Side Chains at a Nanobody Interface with Phenylphosphate Carboxylase Subunit Delta

The surface covered by this nanobody consists of a short beta strand, two flanking helices and nearby loops, with hydrophobic side chains lying among charged ones. It belongs to phenylphosphate carboxylase subunit delta from the PVC group of bacteria. All structures and binding effects described here are computed rather than measured.

Target sequence: MRLSIKKRAARVEVVVFDVDGVLTRGDIVYGPGGEWKVFNVHDGHGFKLAVRGGLKLALITGRTSESVVRRARELEVDVLMDGVKRKNLAIRELCKKMSVKPESVCFVGDDVVDLPAMAAVGFPVAVANAVEEVRDQAAWITTRRGGEGAAREVIELILKSKGLWANVLKRYVGGFDEE

Starting nanobody, numbered sequentially rather than by an antibody scheme: QVQLVESGGGLVQAGGSLRLSCAASGRTSSIYNMGWFRQAQGKEREFVATIKLSTGSTYYTNSVKGRFTISRDDATNTVYLQMNSLKPEDTAIYYCAALNTDFIWLRNGPEQFDYWGQGTQVTVSS

This is the structural model for those sequences.
């Protein structure tokens, strides 16, 4: 990993994930109650580790759905930004509300609608399945695909780059048996 | 400036229902989210429910999900909290809050909201 990537990841205080194509494979399933989405359990545990590591978490999407609201709650994210037309403006307002600088924001995207958000942050990341334009603008590209562990991979990179990975694992490997 | 006025609080027996109202006035075009918080005696103010005024999307804290319903009247910038199956632990001062962004804050509490009502007391007797 290039030193510049480690430095960018180490500055991250807030991680913003797109939903479709990042937390999911990009499939939309219509069923009882509206849109169904398939989420990845390794990503879910990754979010828990990020919270334990002191990271702030946000989800951003142009769509609205009950599935996303339910998942955001399960993941203990700080904010859900749904129904967003202009993702760069939403990220700018997020930075104001959280009192963080754009260089401390990681954004993870997959499609051309994400390009304004990619340009607005200090650590733009593309998932492996991202379109060429998004991969070209990313500082880093995941090896795993959206909905298949990509979000977990980004969280691990950030926690490792900040020197926090061992601390968030302590309860599992250091003999902590907490009830 | 935006003013929020709650109404509908009161005393009710366990298992009963109440409907709270919050009317927004003033420069209401700057409000994108409205919601409810509550504060029991001796405790911190906690999130209850929120609704995005543009889409109607709602979010609830886990302890009230399935029992409370937040809704809105688009014509009057009024939100409601229908509280069913009330329990003594729902006893609190309920505050209406409004937010000048289209965000749904899931973990961060009152500091993220821009406008507040004065609160209305809800007391649930056993």

Initially, the binder's CDR3 loop lies along the strand, with Ile104 and Leu106 making backbone hydrogen bonds to target Leu80 and Asp78. The binder's Phe103 and Trp105 rest between the strand and a helix, while Lys52 in CDR2 pairs with target Asp82. Each mutant is made from, and compared with, the best design so far.

In the presence of Lys52 to Tyr and Phe103 to His, predicted binding appears greatly diminished. Lys52 had offered a salt bridge, and Phe103 had lain against target Val79, Met81, Ala90, Glu93 and Leu94. The mutant cannot be placed reliably, so its contacts are unknown. Either the lost charge or the more polar ring could be responsible, and both substitutions are discarded.

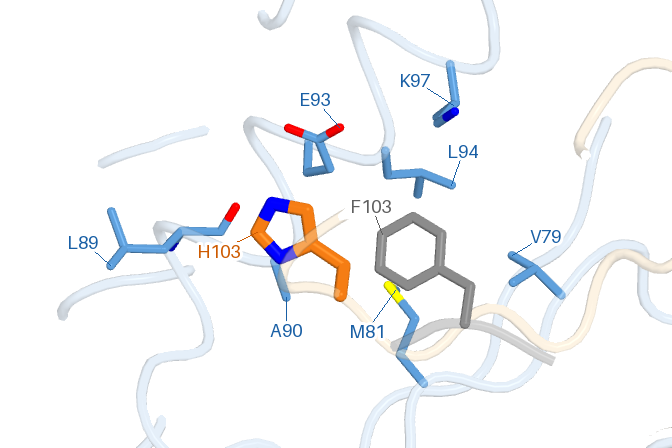
Phe103 to His, overlaid on the earlier pose, with the old side chain gray, the new one orange and target residues including Val79, Met81 and Leu94 blue. Each close-up shows one of several predicted models, with close polar atoms joined by dashes; the text goes by what most predictions agree on, which may be fewer bonds.

Against the target, Lys52 to Arg makes for a better predicted binder. Arginine keeps the salt bridge to target Asp82, though not the hydrogen bond to its backbone. Meanwhile, binder Arg107 trades contact with target Val77 for a salt bridge to Glu76. The broad guanidinium group at position 52 may suit the carboxylate better, and Arg52 is carried forward.

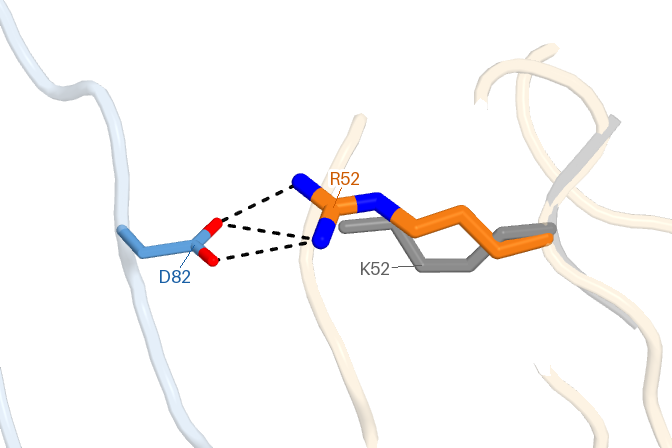
Lys52 to Arg beside target Asp82, with the old binder overlaid on the new pose.

After Asn33 to Ile, Ser54 to Arg and Leu106 to Phe, the binder is expected to gain affinity. Position 33 makes no lasting contact in either form, and Arg54 only grazes target Thr64 and Asp82. Where Leu106 lay against target Ala72, Phe106 also reaches Arg73, Val77 and Val79, keeping its backbone hydrogen bond. Fuller packing may help, but the contributions cannot be separated. All three substitutions are kept.

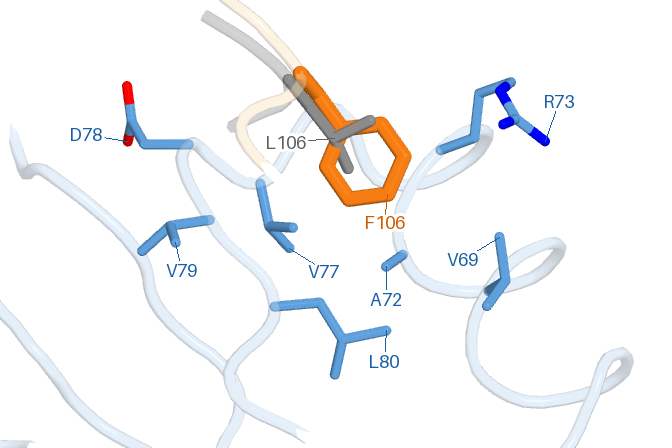
Leu106 to Phe among target Ala72, Arg73, Val77 and Val79.

The mutant with Arg107 to Lys and Gly109 to Pro probably binds more strongly, by prediction. Arg107 paired with target Glu76 and Asp78, whereas lysine pairs only with Asp78. Position 109 stays off the target, although proline may stiffen the loop. Elsewhere, binder Asn100 and Gln112 gain hydrogen bonds to target Lys97. The substitutions enter the best design so far together.

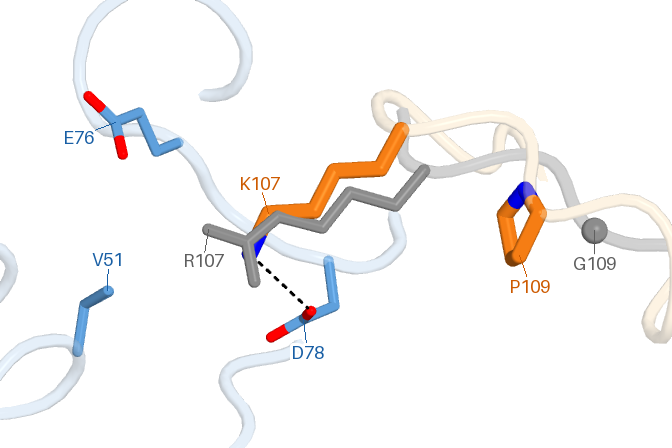
Arg107 to Lys and Gly109 to Pro, with target Val51, Glu76 and Asp78.

The mutant combining Arg54 to Ser, Lys107 to Arg and Gln112 to Tyr may well bind less tightly, as modelled. In the best design so far, Arg54 forms a salt bridge with target Asp82, and Lys107 with target Asp78. These disappear, which plausibly outweighs the new contact of Tyr112 with target Met98. The mutant is set aside.

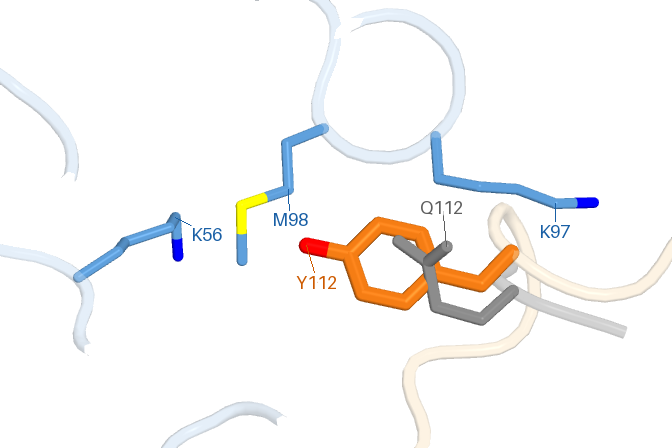
Gln112 to Tyr near target Lys56, Lys97 and Met98.

Should Lys107 to Tyr be made, recognition of the target is predicted to deteriorate. The ring leans on target Glu76, but the salt bridge to Asp78 is gone. This acidic loop seems to prefer a positive neighbour, and Lys107 stays.

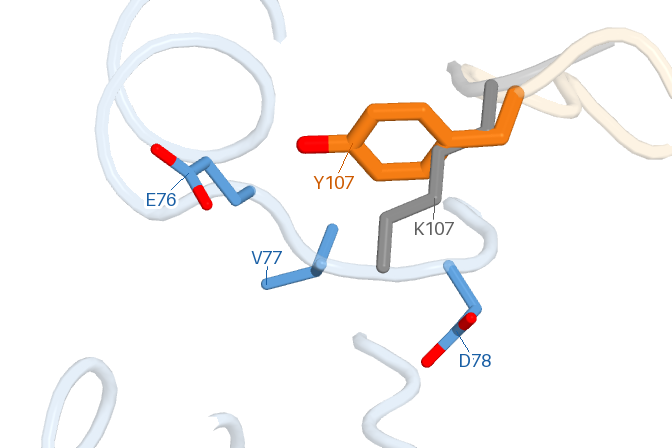
Lys107 to Tyr beside target Glu76, Val77 and Asp78.

In the presence of Leu99 to Asp, computed binding appears essentially unaffected. Leucine only brushed target Lys97, and aspartate forms a salt bridge with it. However, binder Asn100, Arg54 and Tyr59 lose their respective interactions with target Lys97, Asp82 and Arg73. The gain and losses may cancel, and Leu99 is retained.

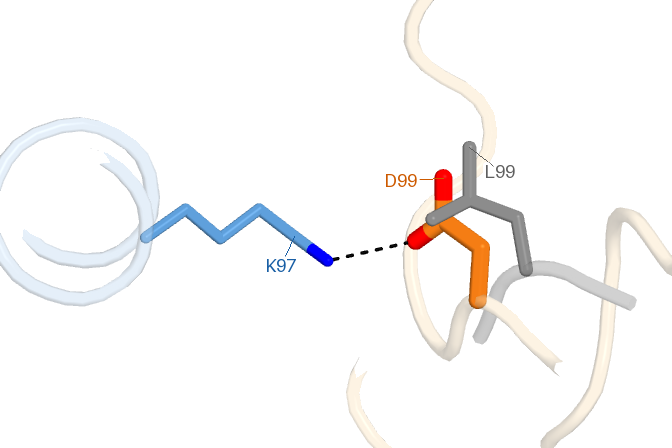
Leu99 to Asp beside target Lys97.

Together, Arg54 to Ile, Tyr59 to Phe and Asn100 to Thr make for a worse predicted binder. Phe59 rests against target Arg73 as tyrosine did, but Ile54 cannot form the salt bridge to target Asp82, and Thr100 drops the hydrogen bond to target Lys97. Lost polar contact is the likely cost, and none of these substitutions is adopted.

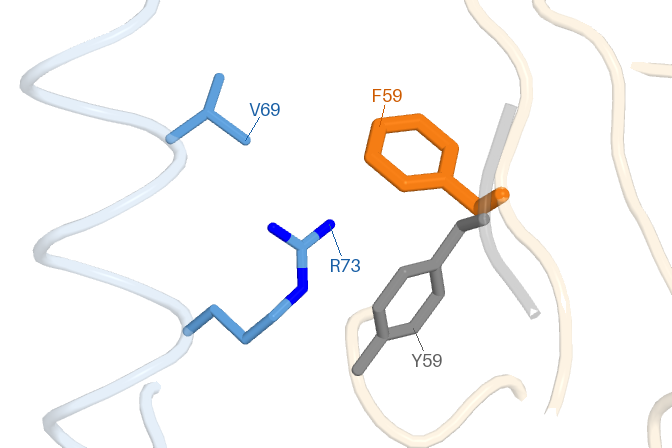
Tyr59 to Phe near target Val69 and Arg73.

After Tyr59 to Trp, Ile104 to Phe and Phe106 to Tyr, the binder shows a loss in computed affinity. Trp59 still meets target Arg73, and the backbone pairing survives, but Phe104 lacks isoleucine's packing against target Leu80. Tyr106 hydrogen bonds to the backbone of target Val69 while losing touch with Val79. The larger side chains may fit less well, and they are not kept.

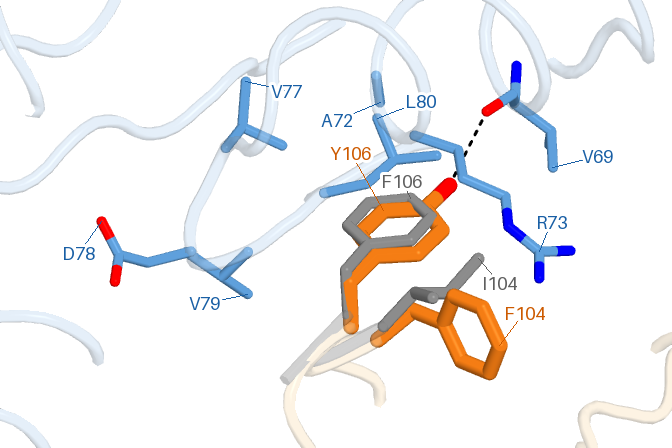
Phe106 to Tyr and Ile104 to Phe, with target Val69, Ala72, Arg73 and Leu80.

The mutant with Arg52 to Gln and Leu99 to Asp is predicted to bind less strongly. Asp99 again pairs with target Lys97, while neutral Gln52 loses hold of target Asp82. Because Asp99 alone made little difference, the missing arginine is the likelier cause. The best design so far stands.

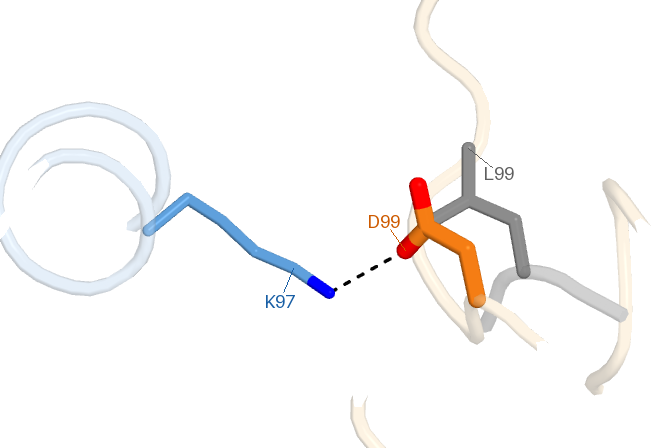
Leu99 to Asp in the double mutant, with target Lys97.

Taken alone, Trp105 to Leu may well loosen binding, according to the prediction. Tryptophan spans target Val79, Lys97 and Met98, whereas leucine reaches only Val79. Binder Gln112 also loses its hydrogen bond to the target backbone. The large indole seems suited to bridging strand and helix, and it stays.

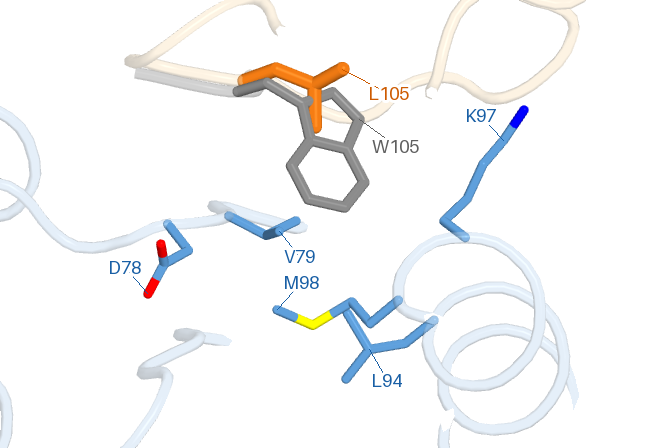
Trp105 to Leu among target Val79, Leu94, Lys97 and Met98.

Should Leu99 to Ala and Phe103 to Arg be made, recognition is expected to deteriorate sharply. Ala99 gives up only a marginal contact with target Lys97. Arg103 gains a salt bridge to target Glu93 but abandons Val79, Ala90 and Leu94. An ion pair is probably poor compensation for uncovering this hydrophobic patch, and both substitutions are dropped.

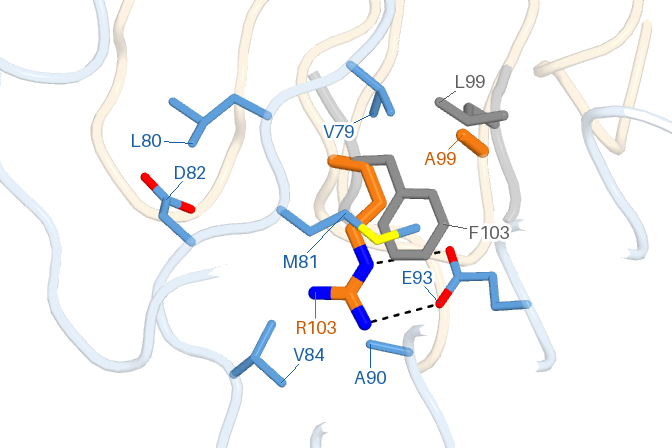
Phe103 to Arg and Leu99 to Ala, with target Val79, Met81, Ala90 and Glu93.

In the presence of Asn100 to Thr, modelled binding appears about the same. The hydrogen bond to target Lys97 vanishes, so it seems dispensable. This suggests that the earlier triple mutant containing Thr100 suffered from its other substitutions, most plausibly Ile54. Asn100 remains in place.

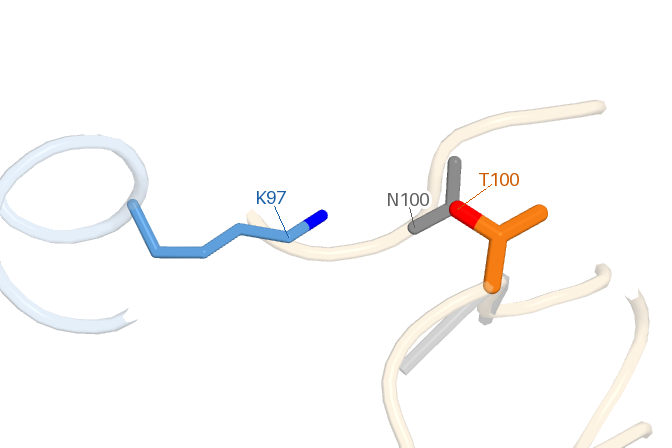
Asn100 to Thr beside target Lys97.

Against the target, Arg54 to Ser with Gln112 to Trp makes for a far worse predicted binder. Trp112 hydrogen bonds with target Lys97 and reaches Met98, but binder Trp105 loses contact with that methionine, and Phe103 with target Leu94. Ser54 also forfeits the salt bridge to target Asp82. The bulky ring may disturb its neighbours, compounding the lost charge. Neither substitution is kept.

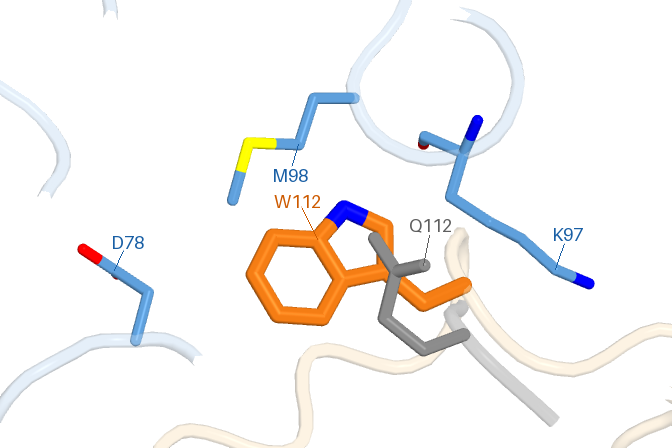
Gln112 to Trp near target Asp78, Lys97 and Met98.

After Phe106 to Val and Asp114 to Ala, the binder shows a gain in predicted affinity. Valine keeps the backbone hydrogen bond and the contacts with target Ala72 and Arg73, but exchanges Val69, Val79 and Leu80 for Glu76, Val77 and Asp78. Ala114 loses a salt bridge to target Lys97. The contacts do not readily explain the gain, although a beta-branched residue may favor the extended backbone. Both substitutions are kept.

This mutant is the best design overall, with predicted binding far better than at the start: QVQLVESGGGLVQAGGSLRLSCAASGRTSSIYIMGWFRQAQGKEREFVATIRLRTGSTYYTNSVKGRFTISRDDATNTVYLQMNSLKPEDTAIYYCAALNTDFIWVKNPPEQFAYWGQGTQVTVSS

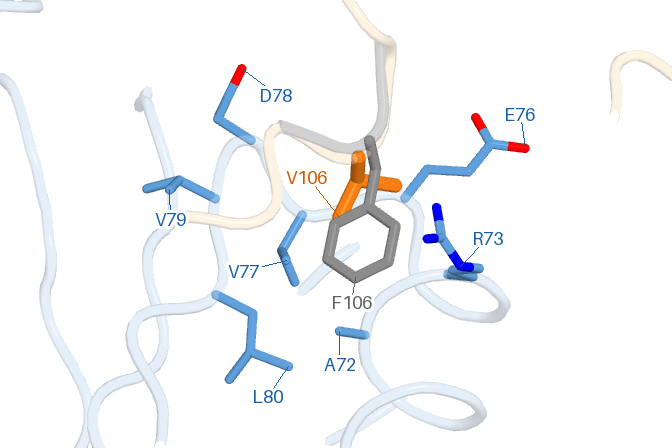
Phe106 to Val among target Ala72, Arg73, Glu76, Val77 and Asp78.

The finished binder differs from the starting one by Ile33, Arg52, Arg54, Val106, Lys107, Pro109 and Ala114.

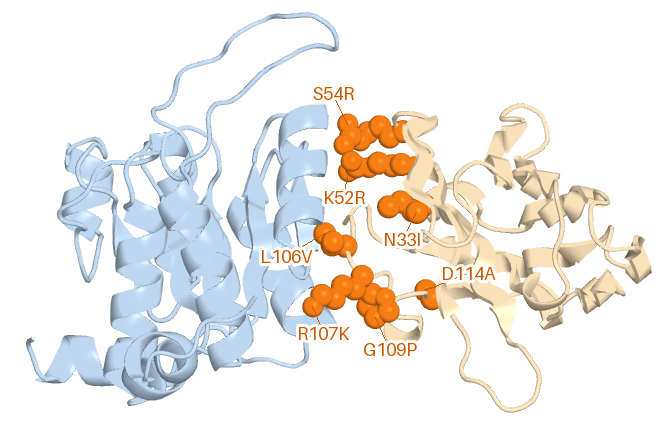
The final complex, with the target pale blue, the binder pale orange and side chains that differ from the start as orange spheres.

For this target, the predictions favor a CDR3 that pairs its backbone with target Asp78 and Leu80 and covers the adjacent hydrophobic surface with Phe103 and Trp105. They favor nonpolar side chains alongside, with isoleucine at binder position 104 and valine at 106 in the best combination. At the edges they favor positive charge: Arg52 and Arg54 facing target Asp82, and Lys107 near target Glu76 and Asp78.

They disfavor removing those charges, placing a polar or charged residue at binder position 103, or shrinking Trp105. Aromatic residues at binder positions 104 and 112 also fare poorly, though only combinations test them. Adding or removing a polar contact with the side chain of target Lys97 appears to matter little, so a new salt bridge should be weighed against whatever it displaces.